Scientist: The target is 7,8-dihydroneopterin aldolase from Alphaproteobacteria: MNAPQRLQCGTSRRIFVRDLIIPAMIGVYDHEKNAHQLVCINVDLTTDDKGAALIDDFNNTVSYETAVNGIKKIIAAGHINLVETLADKIAEFCLADARVHSVKVKVEKPDIVPEAAGVGVEIERYQMLRVDLPDAG

The starting minibinder is: QTAEEEYNEIMEQFEELRENYQKRIEAIMSSGEDPEELVELYFKSKAQKEVLRKALAKVEAEMAKEKKGGKNQ

Folding the sequences together gives this model.
Amino acid sequence: MNAPQRLQCGTSRRIFVRDLIIPAMIGVYDHEKNAHQLVCINVDLTTDDKGAALIDDFNNTVSYETAVNGIKKIIAAGHINLVETLADKIAEFCLADARVHSVKVKVEKPDIVPEAAGVGVEIERYQMLRVDLPDAG
Amino acid sequence: QTAEEEYNEIMEQFEELRENYQKRIEAIMSSGEDPEELVELYFKSKAQKEVLRKALAKVEAEMAKEKKGGKNQ
């Protein structure tokens, strides 16, 4: 009879990167292909916090440092045309760790549209679950 | 003098801001300067752009008034 205690102990952890400013080769205009732009990146990872507080071990936790390093590698790999593509690559990288249940990624470019404070994209992606439906009875 | 001339001046200032921002990014990247200068540049440029956006909104409002108030007479 542990359902009520499971509800009280069932928590998640949000690990985040806030306002990561990185120079990136990004955009579709010809002059953008040879020049850096600063992008502002925000990432939120939702993970299971089971066991992390009981074991003080880096290998048992999802690391924001790993996320930042992954973002840097994605940007350094070459020119990216769309902010959506950058956001998707970041989400895919984070979700490669099965312990990450969801990731929210915001990528903002500040200087493309004079009338706007910035333009960009925000996406949310979830770890894939396989659901066995009806034949299991 | 005219609202249209003010509009054009503000749009020119946007372009100058963008060009100076780009030159500063490349200078920082070329010199190996630390990431904190990139962060400062990002937010400073964003604040300067906001000042221009507010000025543009005022001019656009004046242009809309001139069209309604004096267009057909």

Every structure and binding outcome here is predicted rather than measured.

Is the binder's E26L+V39W+Y42R beneficial, detrimental or neutral?

Colleague: Detrimental, by prediction. In the binder's second helix, Tyr42 lies against target Ile21, Leu38, Cys40 and Pro110, while arginine reaches only Ile21 and Cys40. Binder Trp39 still meets target Ile21, but Leu26, in the first helix, loses glutamate's hydrogen bond to the target's His36 backbone. A charge on that nonpolar patch may hurt, though the three effects can't be separated.

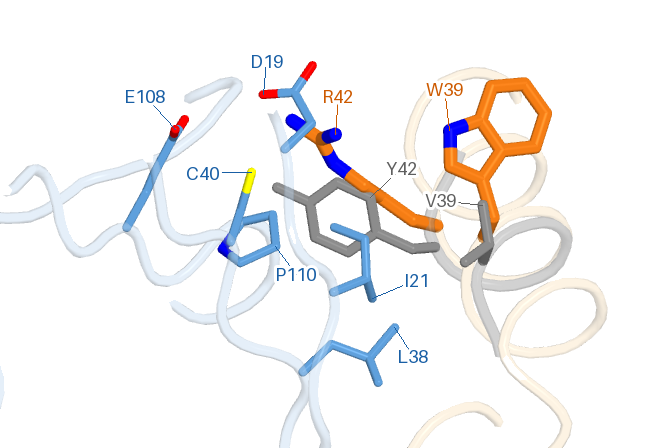
Y42R and V39W near target Ile21, Leu38, Cys40 and Pro110, with old side chains gray, new ones orange and target residues blue. Dashes in these pictures mark polar contacts in a single prediction; a bond that most other predictions lack is treated as absent in the text.

Scientist: Does the L38E variant still hold onto the target as well as before?

Colleague: No, it is predicted to hold on far less well, with no reliable binding arrangement. The binder's Leu38 normally rests on target Pro23 and the target's own Leu38. Burying a carboxylate against those hydrocarbon side chains is probably costly.

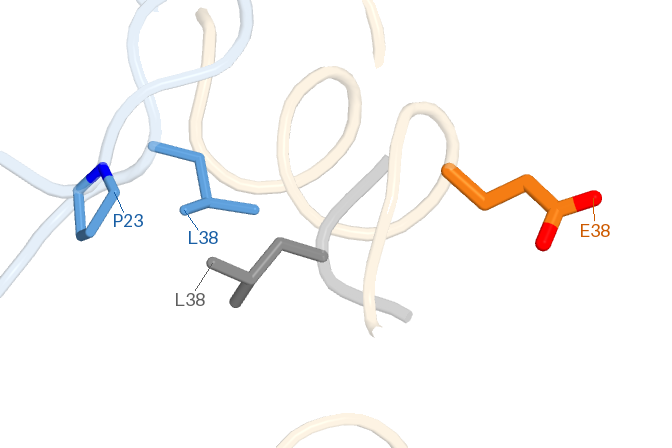
L38E laid onto the earlier pose, beside target Pro23 and Leu38.

Scientist: How does F14L+E26P+K46P change affinity?

Colleague: It probably lowers it sharply, and the predicted placement becomes uncertain. In the current lead, Phe14 touches target Pro114, Glu26 bonds to target His36, and Lys46 forms a salt bridge with target Glu108. Proline lacks the backbone hydrogen a helix uses, so one in each helix may disturb the fold.

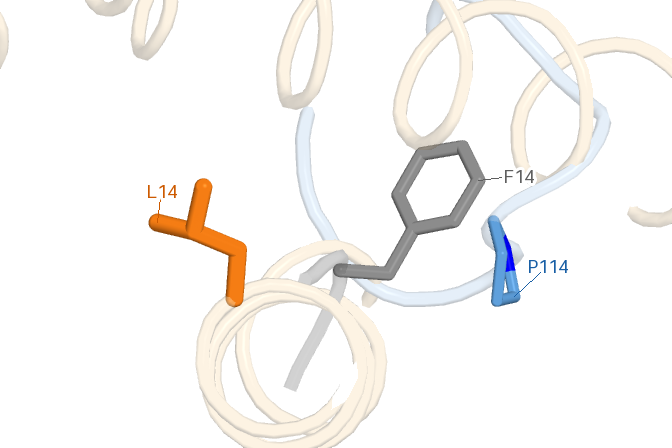
F14L laid onto the earlier pose, beside target Pro114.

Scientist: Should K49P+R53H be considered a downgrade from the current lead?

Colleague: Yes, a large predicted downgrade, without a dependable pose. Binder Lys49 and Arg53 normally hydrogen-bond to the backbone of the target loop spanning Pro110 to Ala117, and Lys49 pairs with its Asp111. Proline may distort the second helix, while histidine lacks arginine's reach.

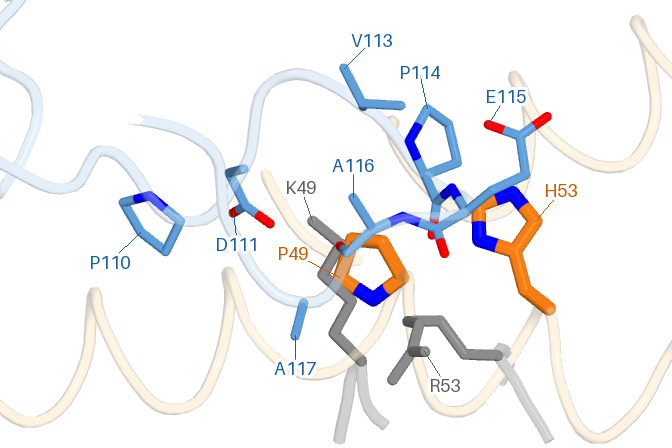
K49P+R53H superimposed on the earlier pose, along the target loop from Pro110 to Ala117.

Scientist: Which label fits K49M: beneficial, detrimental or neutral?

Colleague: Neutral, as modelled. Methionine touches target Asp111 but gives up lysine's salt bridge there and its hydrogen bonds to target Pro110, Val113 and Ala116. Those interactions appear dispensable when the replacement suits a helix.

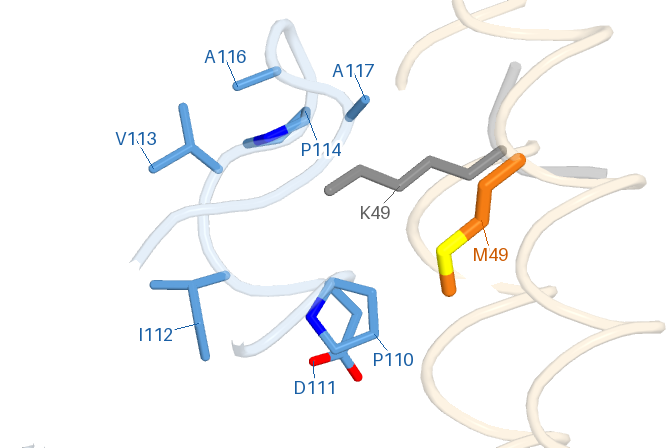
K49M beside target Pro110, Asp111, Val113 and Ala116.

Scientist: Does E26Q keep as good a hold on the target?

Colleague: No, its predicted hold is weaker. Gln26 retains the bond to target His36 and adds contact with neighboring Ala35. Elsewhere, binder Phe43 leaves target Ile21, and binder Lys49 and Arg53 each lose a bond to the loop. The local contacts don't explain the decline.

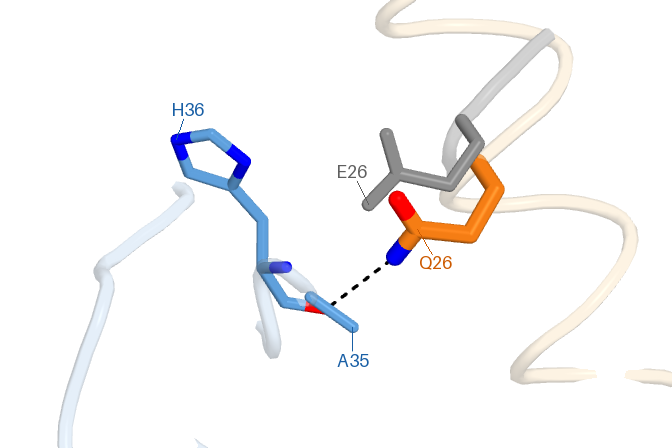
E26Q beside target Ala35 and His36.

Scientist: What does R18D do to affinity?

Colleague: It is expected to leave it about unchanged. Binder Arg18, in the first helix, only grazes target His31 and Asp111, and aspartate only grazes the latter. Such marginal contact may be why reversing the charge is tolerated.

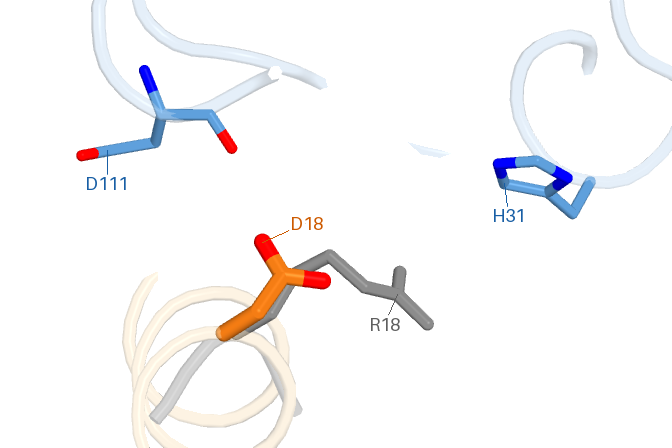
R18D near target His31 and Asp111.

Scientist: Would F14P+R53K count as a downgrade?

Colleague: Yes, a severe one in the prediction, which cannot place the binder with confidence. Proline removes the ring that meets target Pro114 and may disrupt the first helix. Lysine keeps binder Arg53's charge but may not reproduce its fit along target Glu115, Ala116 and Ala117. Either could be responsible.

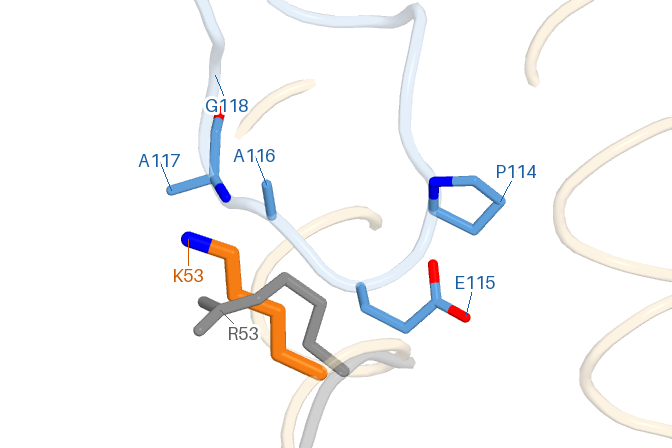
R53K superimposed on the earlier pose, near target Glu115, Ala116 and Ala117.

Scientist: How would you label R18T+V39T?

Colleague: Beneficial, by prediction, so both substitutions enter the current lead. Thr18 brushes target Ile112 in place of His31 and Asp111, and Thr39, similar in shape to valine, stays on target Ile21. Binder Lys49 actually loses some loop interactions, so the contacts offer no clear reason for the gain.

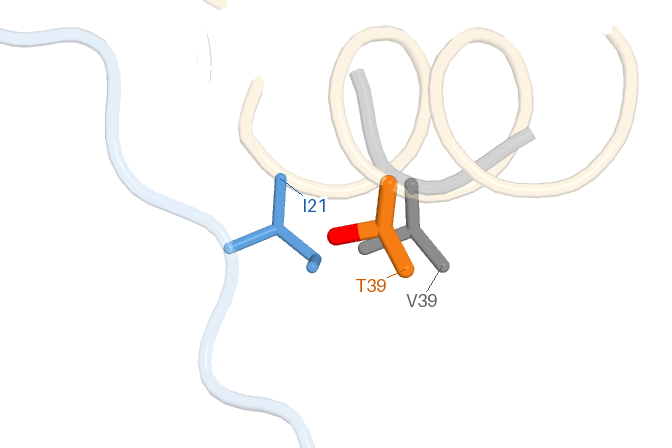
V39T beside target Ile21.

Scientist: With S45F added, does the binder hold on as well?

Colleague: Yes, and even better in the model, making this the current lead. Ser45, in the second helix, has no lasting target contact, whereas phenylalanine reaches target Pro110 and Asp111. The ring plausibly covers surface that serine leaves unused. Binder Gln22 also switches its hydrogen bond from target His36 to Asp111.

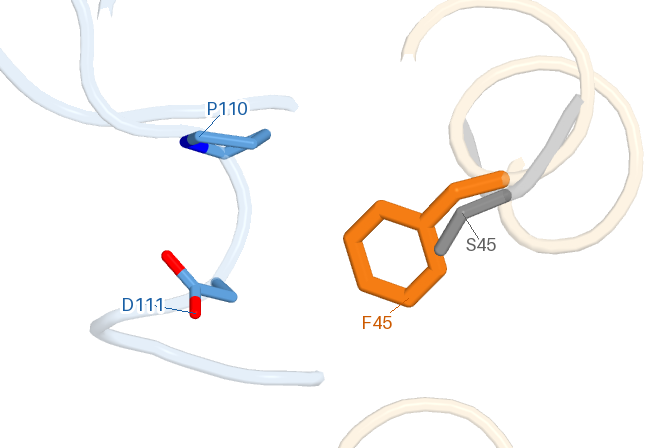
S45F beside target Pro110 and Asp111.

Scientist: How does M11E+Y42W affect affinity?

Colleague: It lowers the predicted affinity. Binder Met11 touches target Glu115, but glutamate loses that contact, perhaps through charge repulsion. Trp42 keeps tyrosine's partners and adds target Val39, Glu108 and Lys109, while binder Tyr21 and Gln22 lose target Asp111. More contacts at one position need not improve the whole interface.

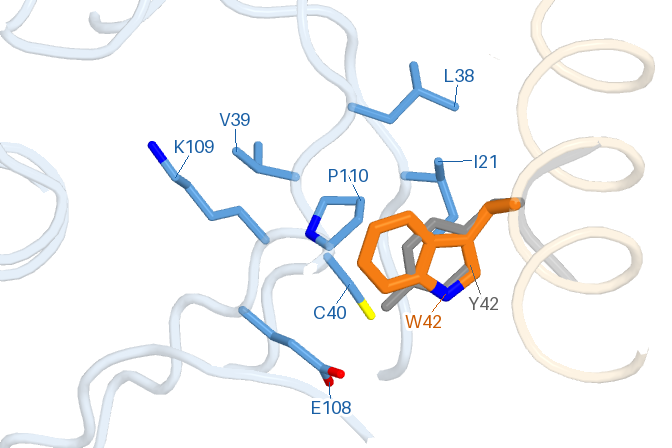
Y42W among target Ile21, Leu38, Cys40, Glu108 and Pro110.

Scientist: Is T18Y+E26T a step down from the current lead?

Colleague: Yes, a predicted downgrade. Binder Thr18 by now rests on target Asp111, and tyrosine does too. Thr26 loses glutamate's contacts with target Ala35 and His36. That loss, or threonine's poorer fit in helices, may contribute, but neither substitution is isolated.

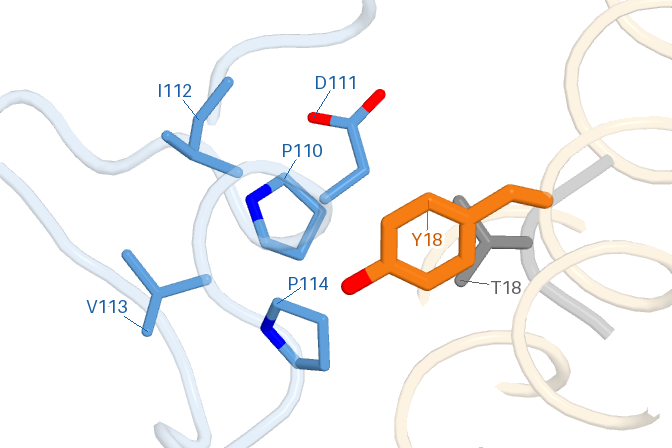
T18Y near target Asp111 and its loop neighbors.

Scientist: Is F14I+E26K+L38F beneficial, detrimental or neutral?

Colleague: Beneficial, as computed, and all three carry forward. Ile14 keeps target Pro114 but loses Glu115. Phe38 meets target Pro23 and Leu38 as leucine does, perhaps covering them more fully. Lys26 only skims target Ala35, so the design improves despite losing the His36 bond. No single substitution can take the credit.

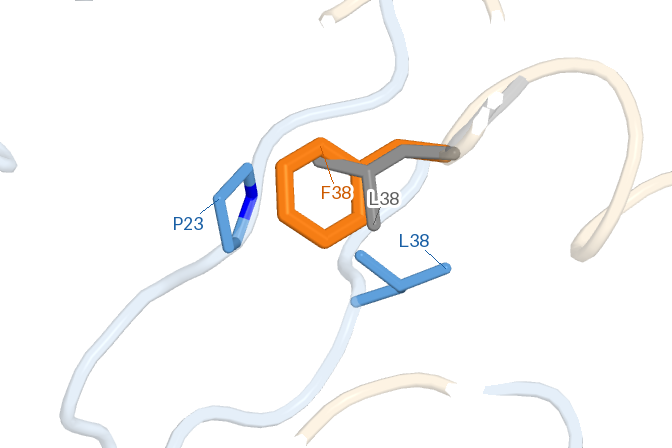
Binder L38F beside target Pro23 and Leu38.

Scientist: Does F38M+Y42T grip the target as well as that design?

Colleague: No, its modelled grip is far weaker. Met38 keeps phenylalanine's partners, but Thr42 retains only target Ile21, abandoning Leu38, Cys40 and Pro110. Binder Tyr21 also loses target Leu38 and Pro110. A small residue at 42 may hollow out the nonpolar center, although methionine could contribute too.

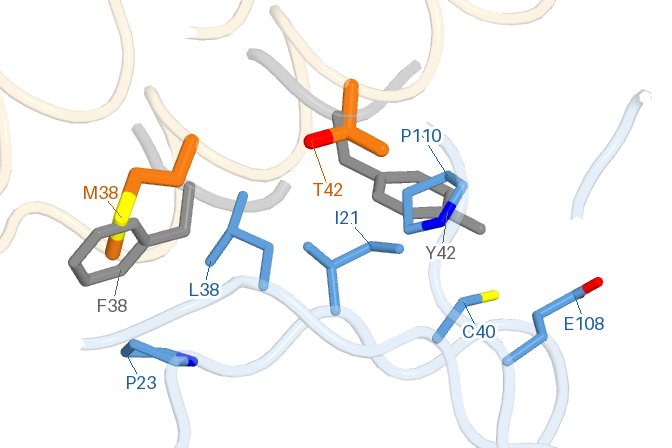
Y42T and F38M near target Ile21, Pro23, Leu38, Cys40 and Pro110.

Scientist: How does Q22R+F43W change affinity?

Colleague: Predicted affinity stays about the same, so the current lead stands. Arg22 replaces glutamine's hydrogen bond to target Asp111 with a salt bridge and a backbone bond. Trp43 keeps target Asp19 but loses Ile21. The effects may cancel, or both may be small.

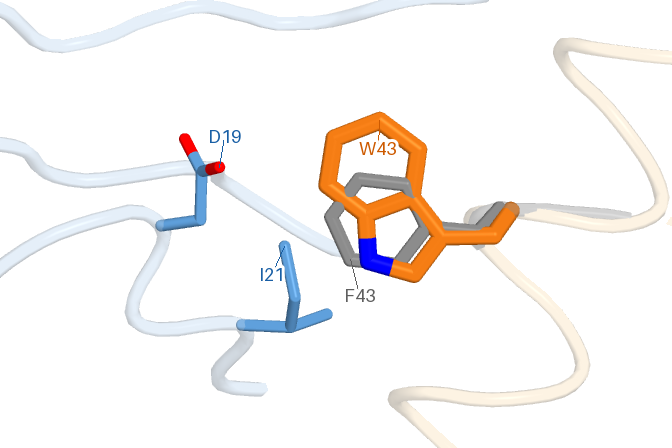
F43W beside target Asp19 and Ile21.

Scientist: Should we consider Q22H+F45Y+R53Y a downgrade?

Colleague: Yes, a major predicted downgrade, with no trustworthy pose. All three original residues engage one target loop: Gln22 at Asp111, Phe45 at Pro110 and Asp111, and Arg53 from Glu115 to Ala117. Changing them together may undo that fit, particularly as tyrosine cannot mimic arginine's flexible, charged hydrogen-bond donor.

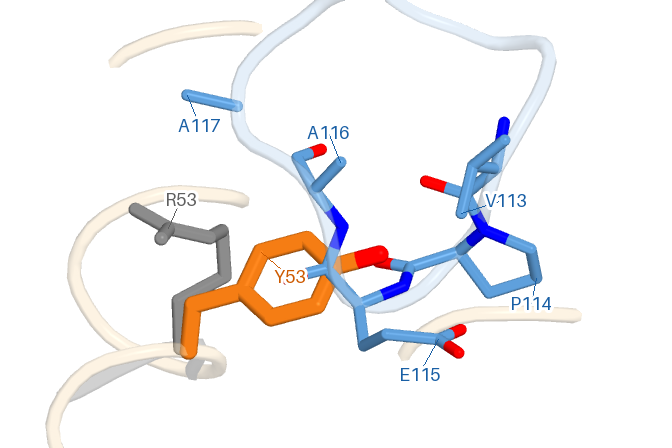
R53Y laid onto the earlier pose, beside target Val113 through Ala117.

Scientist: Which label goes with Y21L+F38I?

Colleague: Detrimental, in the prediction. Binder Tyr21 spans target Leu38, Pro110 and Asp111, whereas leucine reaches only Asp111, and binder Gln22 loses its bond there. Ile38 keeps phenylalanine's partners and adds target Ile21. The contacts suggest the missing ring at 21 matters, without proving it.

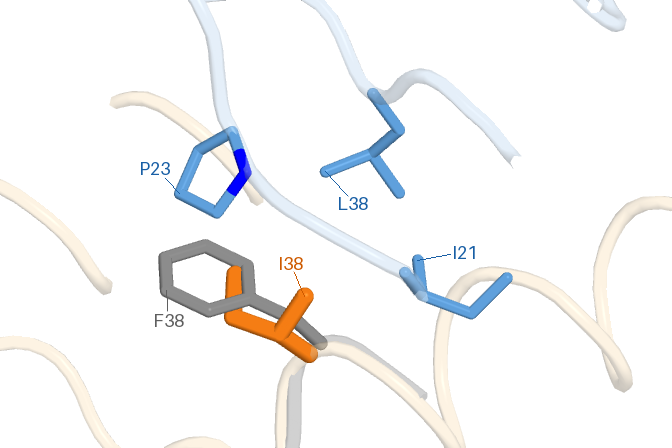
F38I near target Ile21, Pro23 and Leu38.

Scientist: Does K26H+K46R still hold on as well?

Colleague: Yes, about as well by prediction, and neither is kept. His26 lacks even lysine's faint touch on target Ala35. Arg46 preserves the salt bridge to target Glu108 and contact with Pro110, adding a bond to the Ala117 backbone. Either positive side chain seems to serve.

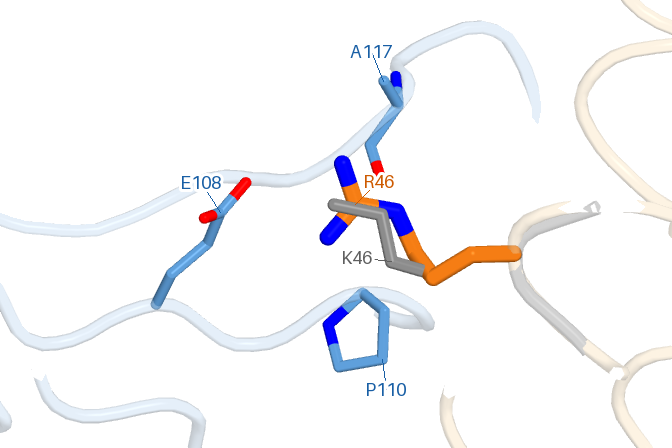
K46R beside target Glu108, Pro110 and Ala117.

Scientist: What happens to affinity with F38I+F45V?

Colleague: It is expected to fall steeply. Ile38 still meets target Pro23 and Leu38, but Val45 loses phenylalanine's contacts with target Pro110 and Asp111, and binder Tyr21 also leaves Pro110. Like serine, valine seems too short, though isoleucine may share the blame, since both designs containing it fare worse.

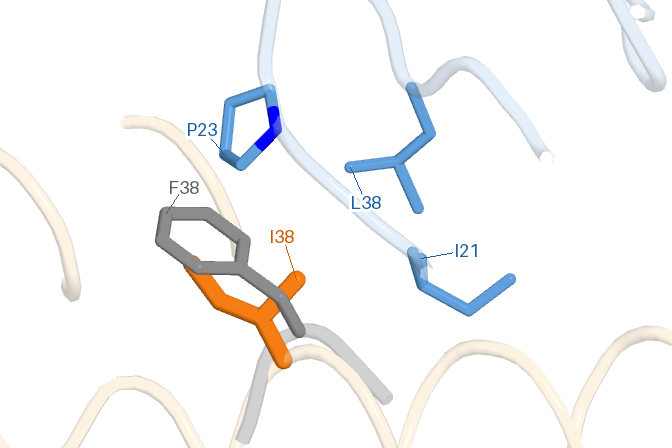
F38I with target Ile21, Pro23 and Leu38.

Scientist: Which design is best overall?

Colleague: The one carrying F14I+R18T+E26K+L38F+V39T+S45F. It is predicted to bind far better than the start, with a confidently modelled interface.

Its sequence is: QTAEEEYNEIMEQIEELTENYQKRIKAIMSSGEDPEEFTELYFKFKAQKEVLRKALAKVEAEMAKEKKGGKNQ

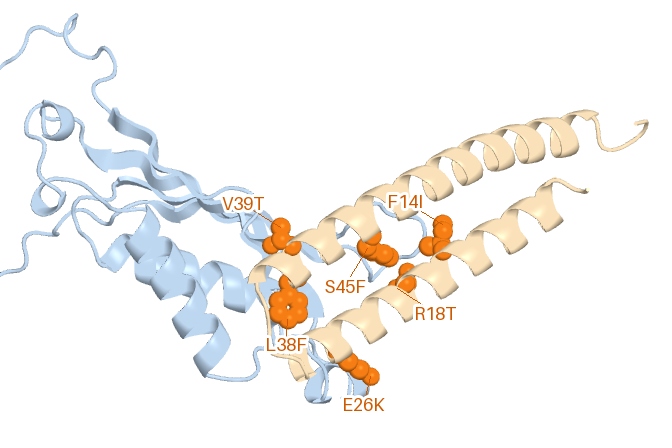
The final complex, with the target pale blue, the binder pale orange and side chains that differ from the start as orange spheres.

Scientist: What does this target want from a binder?

Colleague: The predictions favor broad nonpolar coverage of target Ile21, Pro23, Leu38, Cys40 and Pro110, supplied by binder Tyr21, Phe38, Tyr42 and Phe45, with Ile25, Met29 and Phe43 alongside. Phe45 is the one gain shown in isolation. Nonpolar binder residues at 11 and 14 cover target Pro114.

Around that center, they favor a positive residue at binder position 46 facing target Glu108, a hydrogen-bond donor at 22 facing target Asp111, and Arg53 along the target loop's backbone, although that arginine is never changed alone. Binder positions 18 and 49 tolerate some variation, and 26 follows no simple rule. The predictions argue against prolines in the helices, a negative charge at 38, and small side chains in place of the central aromatic rings.